The starting design is a 76-residue helical minibinder whose first helix lies against its target, an RNA-binding protein from Thermotogaceae.

Target sequence: MRVDKYLKQNGLIKRRTVAQRMIESGKVLVNGRVVKSSYEVKIGDAIRIIFPFREIEAIVEENGVRIVGQTGRNESDPNSPRSPVN

Starting design: SDDRIIIRASLDDRVEDLRKKGFSAATVLRKLRRLRREFRAPGKGSPEYRREADELFDEVIAIVRRMAEAEAAAAQ

A model of the two together, with the target as the first chain:
Amino acid sequence: MRVDKYLKQNGLIKRRTVAQRMIESGKVLVNGRVVKSSYEVKIGDAIRIIFPFREIEAIVEENGVRIVGQTGRNESDPNSPRSPVN
Amino acid sequence: SDDRIIIRASLDDRVEDLRKKGFSAATVLRKLRRLRREFRAPGKGSPEYRREADELFDEVIAIVRRMAEAEAAAAQ
């Protein structure tokens, strides 16, 4: 499955066009590397998504996605020294 | 630019998510103003990036302020 579709289908990014723009802007990393929006995701891929105000880290699994890290303002601890917003 | 589209979507999504959690528009407005203040801090991206973000904050805050006014009026 294309990574842009994968991000939308698993609810990581709500709109596919936003996913495509974030990928093209280097805000989505797969295994620490920038990829094209047409990249085919593989089980075990580590995806990092750098939103303006938060970051998400996820692992591609057989039955969907596993969130392994999330930082920023959607967390209940805004004072924690985690990744800053943007 | 791509930055404007990404920032606007992030702000829209945050408003939607907070409203789904049951926060009033007035509370969402306060949270957006706090976020804006934090984002204005020096060292948070290029001057152009921060200027574009600030314009988008203006737009989204205006929308949420109108929601808060409507909610206050409906409570009377």

The binder's first helix runs past Val18, Arg21 and Met22 on a target helix and Pro52 and Phe53 on a target loop. Binder residues from three helices gather around that phenylalanine, while the binder's Glu16 and Asp17 form salt bridges with target Lys14.

All structures and shifts in binding described here are computed predictions, unconfirmed by measurement. Each round is compared with the parent sequence, the best design up to that point.

## Round 1: Glu38Gln

Glu38, on the binder's second helix, only grazes target Arg73. With glutamine there, predicted affinity is about the same, and the parent sequence stays. Gln38 keeps the same faint contact, suggesting that the negative charge contributes little.

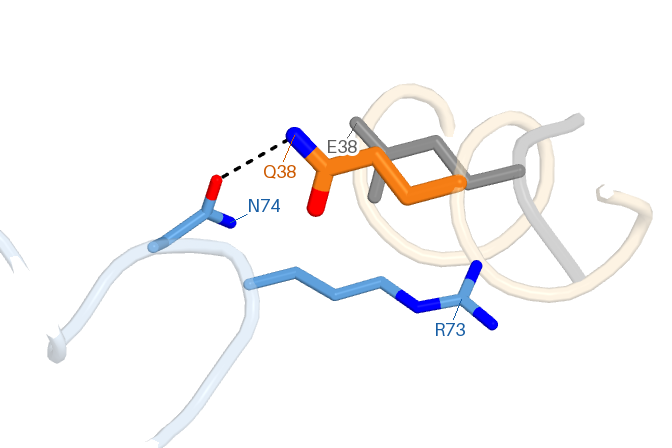
Glu38Gln near target Arg73 and Asn74, with the old side chain in gray, the new one in orange and target residues in blue. Here and below, any dashes link polar atoms that lie close in one sampled model; the description keeps to bonds found in a majority of the models.

## Round 2: Ser10Pro + Leu11Ala

On the binder's first helix, Ser10 rests against target Pro52 and Phe53, and Leu11 also meets that phenylalanine. Predicted affinity is far lower, and the pair is dropped. The variant cannot be placed reliably on the target. Proline tends to disrupt helices and alanine offers less hydrophobic surface, so either change could be responsible.

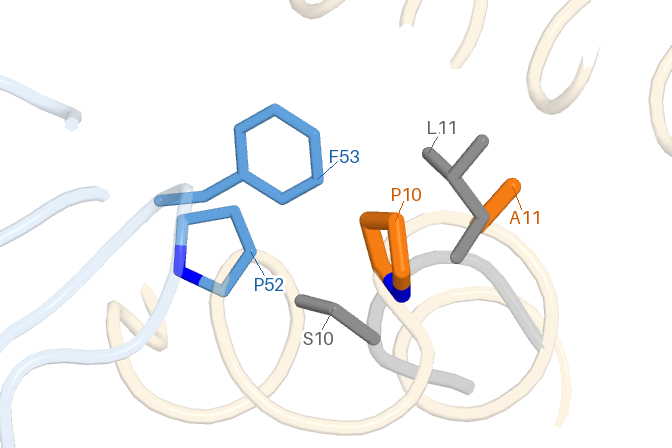
Ser10Pro + Leu11Ala laid onto the parent sequence's pose, beside target Pro52 and Phe53.

## Round 3: Ser10Asp

Binder Ser10, lying against target Pro52 and Phe53, now changes alone. The variant is expected to be a stronger binder and becomes the parent sequence. Asp10 contacts the target's Phe51 and Pro52, hydrogen-bonds to its Phe53 backbone and forms a salt bridge with its Arg54. A carboxylate probably suits this spot because a backbone donor and a positive charge are both within reach.

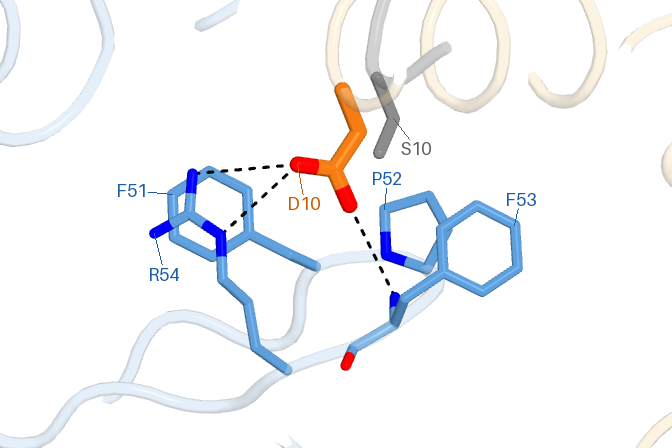
Ser10Asp with target Phe51, Pro52, Phe53 and Arg54.

## Round 4: Arg14Tyr + Glu52Ile

Arg14, on the binder's first helix, hydrogen-bonds to the backbone of target Phe53 but sits near the like-charged target Arg54. Binder Glu52, on the third helix, has no lasting target contact. Predicted affinity is higher, and both changes are carried forward. Neither new residue touches the target steadily in this model. Relief of charge repulsion is a plausible reason, but the two effects cannot be separated.

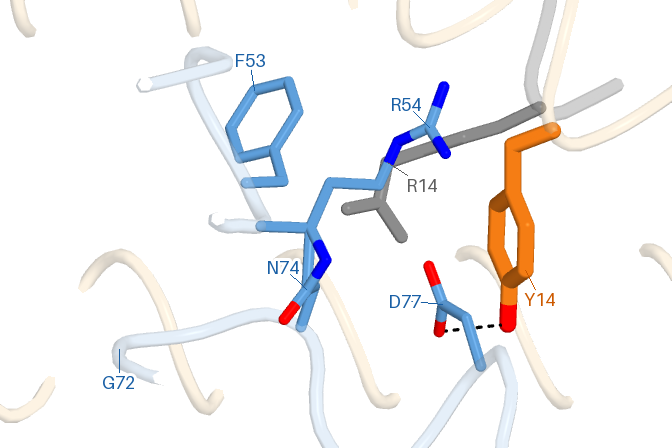
Arg14Tyr with target Phe53, Arg54, Gly72, Asn74 and Asp77.

## Round 5: Leu11Phe

Binder Leu11 presses against the ring of target Phe53. The phenylalanine variant is expected to be a much weaker binder and is set aside. Phe11 still meets that ring, but the binder shifts on the target, perhaps because a larger, stiffer side chain does not fit the space.

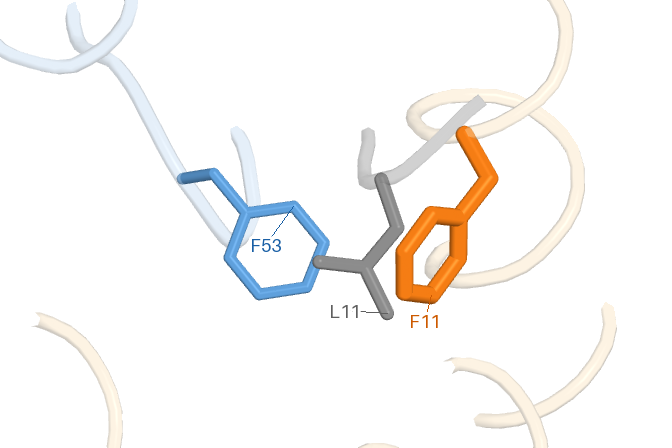
Leu11Phe beside target Phe53.

## Round 6: Leu11Val

The same binder leucine, in contact with target Phe53, becomes valine. Predicted affinity is lower, so leucine stays. Val11 keeps the contact, and again the binder moves. With both a larger and a smaller hydrophobic residue losing ground, this position appears to depend on leucine's particular shape.

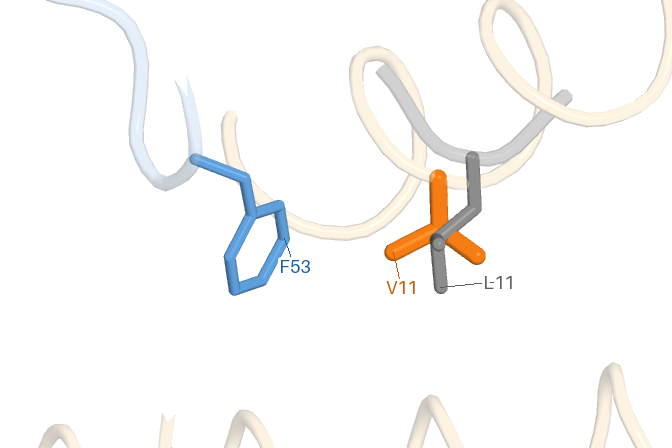
Leu11Val beside target Phe53.

## Round 7: Lys31Ser + Leu35Phe

On the binder's second helix, Lys31 hydrogen-bonds to target Ser80, and Leu35 leans on target Phe53. This pair is expected to give a weaker binder and is not kept. The pose moves: Ser31 meets target Pro78, Phe35 touches target Phe53 and Arg73, and binder Phe23 reaches target Asn79. The lost hydrogen bond or crowding by the new ring may outweigh these added contacts.

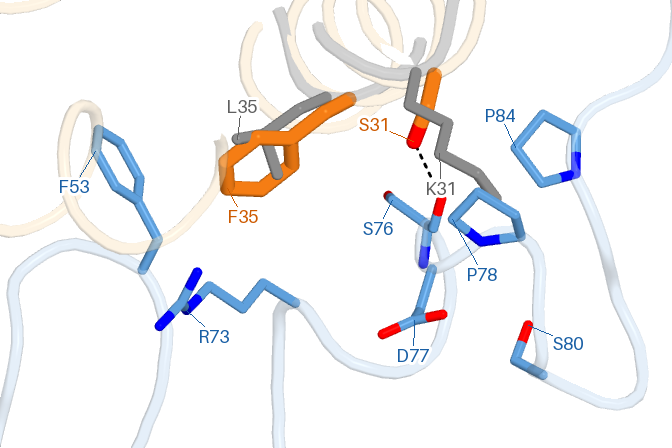
Lys31Ser + Leu35Phe with target residues including Phe53, Arg73, Pro78 and Ser80.

## Round 8: Phe23Val + Leu35Phe

Phe23, in a binder loop, brushes target Ser80, while binder Leu35 sits against target Phe53. Predicted affinity is lower, and the parent sequence stands. Val23 has no steady partner on the target, and Phe35 again touches target Phe53 and Arg73. Leu35Phe is the common suspect in this round and the previous one, though neither tests it alone.

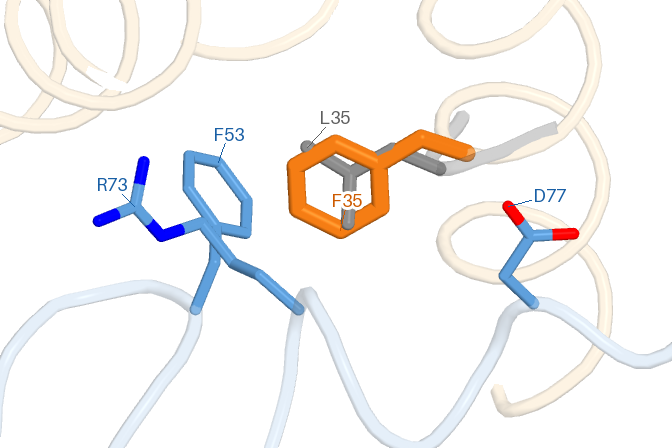
Leu35Phe with target Phe53, Arg73 and Asp77.

## Round 9: Asp2Ser + Pro42Ala

Asp2, at the start of the binder's first helix, forms a salt bridge with target Arg21 but lies near the negative target Glu24. Binder Pro42, in the second helix, makes no sustained target contact. The variant is expected to be a stronger binder, and both changes enter the parent sequence. Ser2 only skims target Arg21 and Ser25, and Ala42 gains no steady contact. Removing repulsion may be worth more than the salt bridge, or alanine may stabilize its helix.

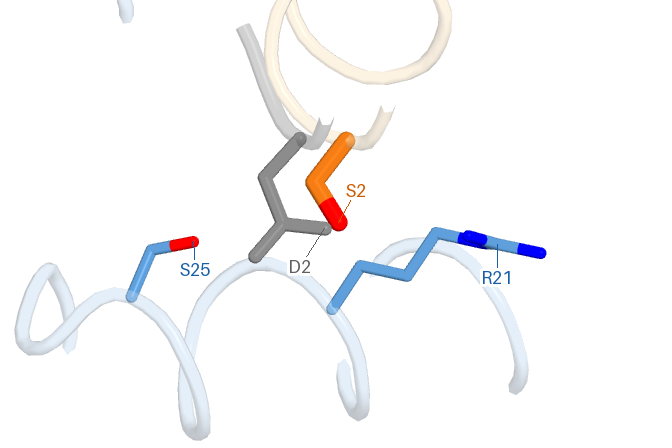
Asp2Ser with target Arg21 and Ser25.

## Round 10: Ile7Val

Ile7, on the binder's first helix, nestles against target Pro52 and Phe53. Predicted affinity is far lower with valine, so isoleucine is retained. No dependable bound arrangement emerges. Valine is just one carbon smaller, which suggests that a close fit against this target loop matters greatly.

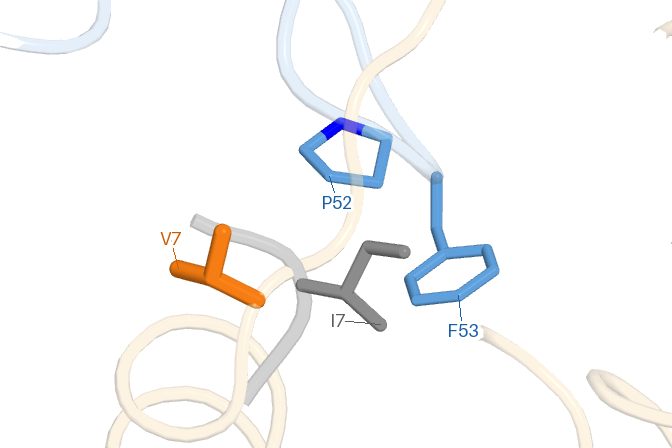
Ile7Val laid onto the parent sequence's pose, beside target Pro52 and Phe53.

## Round 11: Ala9Ser + Arg30Gln

Ala9, on the binder's first helix, touches target Val18, while binder Arg30, on the second, has no regular target contact. Predicted affinity is essentially unchanged, and neither change is adopted. Ser9 still meets target Val18 and adds a hydrogen bond to target Arg15. That bond may only repay the cost of taking a hydroxyl out of water.

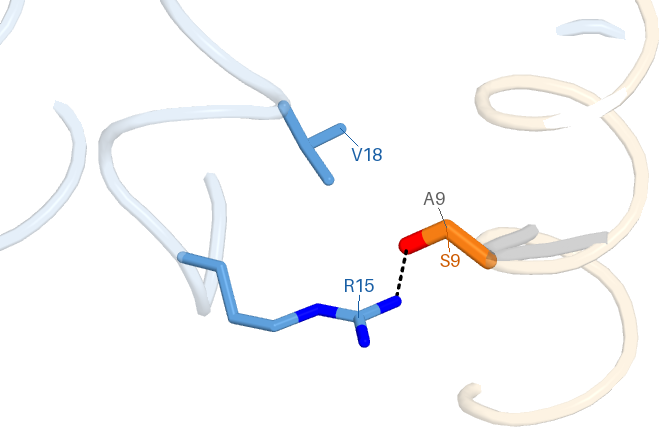
Ala9Ser with target Arg15 and Val18.

## Round 12: Asp13Tyr + Ser24Leu

Asp13, on the binder's first helix, lies against target Lys14, and Ser24, in a binder loop, does not steadily touch the target. The result is expected to be a weaker binder and is discarded. Tyr13 contacts target Lys14 and Phe51 and hydrogen-bonds to that lysine's backbone, while Leu24 gains no lasting contact. These contacts do not explain the decline. Losing a negative charge near the lysine, or altering the binder loop, might.

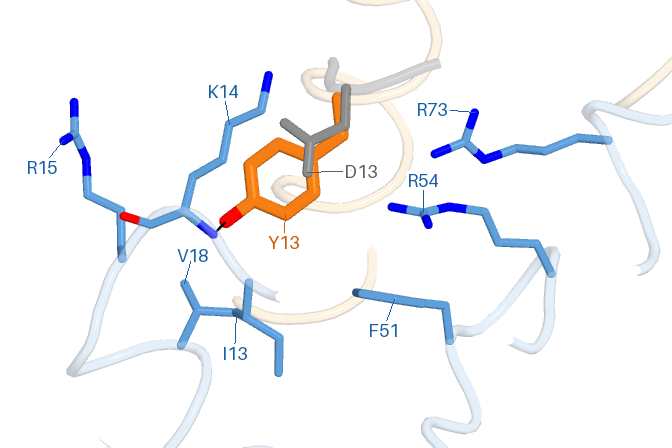
Asp13Tyr with target residues including Lys14, Arg15 and Phe51.

## Round 13: Ala9Val + Leu11Ser

Binder Ala9 touches target Val18, and binder Leu11 touches target Phe53. With both replaced, predicted affinity is much lower, and the parent sequence remains. The model gives no trustworthy placement. A small polar residue at position 11 is a likely cause, given that site's sensitivity, although valine could also crowd position 9.

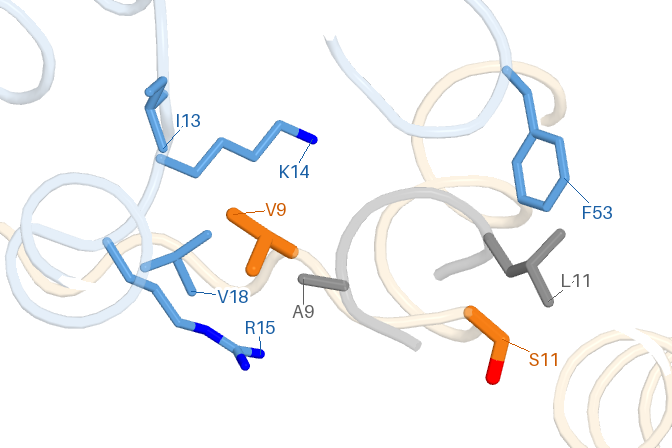
Ala9Val + Leu11Ser laid onto the parent sequence's pose, with target residues including Val18 and Phe53.

## Round 14: Lys31Asn

In the current parent sequence, binder Lys31 has no persistent target contact. Asparagine leaves predicted affinity about level and is not carried forward. Asn31 rests on target Pro78, a loop contact that seems to add little.

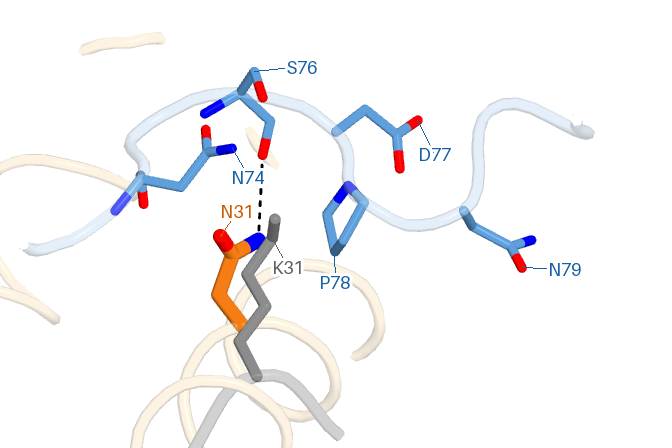
Lys31Asn with target Asn74, Ser76, Asp77, Pro78 and Asn79.

## Round 15: Ile6Val + Glu38Arg

Ile6, on the binder's first helix, spans target Arg21, Met22 and Pro52, while binder Glu38 now lacks a steady target contact. The variant is expected to be a weaker binder and is passed over. The binder shifts, Val6 holds target Met22 and Pro52 but loses Arg21, and binder Arg38 grazes target Gly72. Valine's shorter reach is a likely cause, though the charge reversal may contribute.

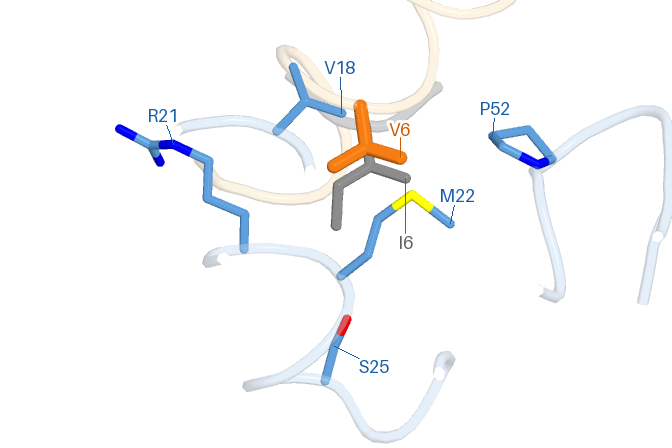
Ile6Val with target Val18, Arg21, Met22, Ser25 and Pro52.

## Round 16: Phe23Thr

The binder's loop residue Phe23 now lightly touches target Asp77 and Asn79. Predicted affinity is similar with threonine, and the parent sequence is kept. Thr23 makes no steady target contact and the pose shifts, so the ring's glancing contacts appear dispensable.

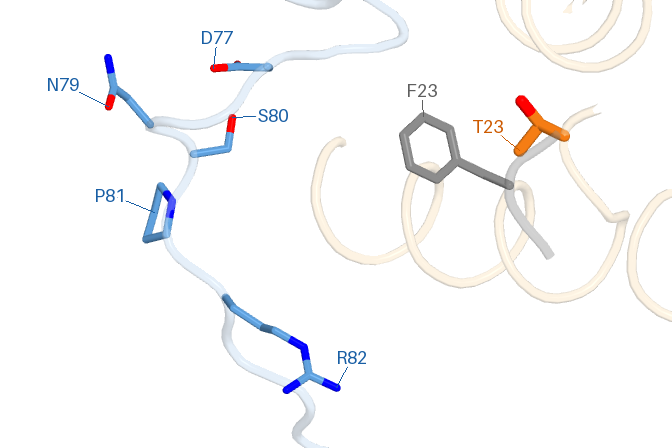
Phe23Thr with target Asp77, Asn79, Ser80, Pro81 and Arg82.

## The resulting design

The best design overall is: SSDRIIIRADLDDYVEDLRKKGFSAATVLRKLRRLRREFRAAGKGSPEYRRIADELFDEVIAIVRRMAEAEAAAAQ

It carries Asp2Ser + Ser10Asp + Arg14Tyr + Pro42Ala + Glu52Ile, and its predicted affinity is far higher than the starting design's. In its confidently modelled interface, binder Tyr14 rests against target Arg73, and binder Lys44 hydrogen-bonds to the backbone of target Pro52.

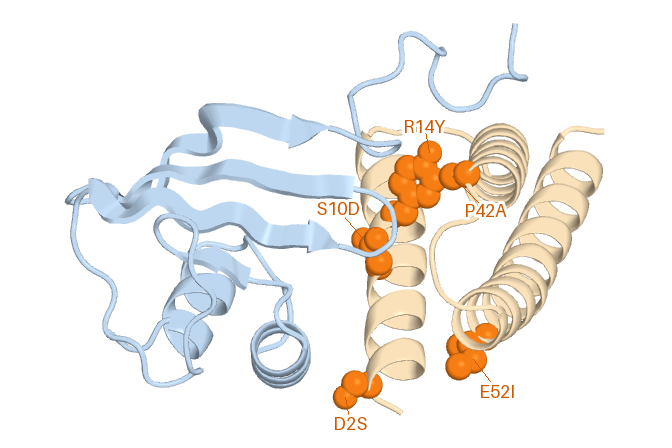
The whole final complex, with the target in pale blue, the binder in pale orange and side chains that differ from the start as orange spheres.

For this target, the predictions favor a closely fitted hydrophobic surface around its Pro52 and Phe53. The binder supplies this with isoleucines at positions 6 and 7 and leucines at 11 and 35, supported by the untested Phe39 and Phe57. A small side chain at binder position 9 fits against target Val18.

They also favor acidic side chains facing the target's positive charges. Binder Asp10, the only improvement made by a single change, engages target Arg54 and the Phe53 backbone, while binder Asp13, Glu16 and Asp17 gather at target Lys14. Neutral residues at binder positions 2 and 14 may help by avoiding like charges, though each arrived with another change.

The predictions argue against shortening binder Ile7 or resizing Leu11 and, less certainly because the changes were paired, against valine at 6 or 9, proline at 10, tyrosine at 13 and phenylalanine at 35. Above all, they favor preserving the fit around target Pro52 and Phe53 over collecting extra contacts at the edges.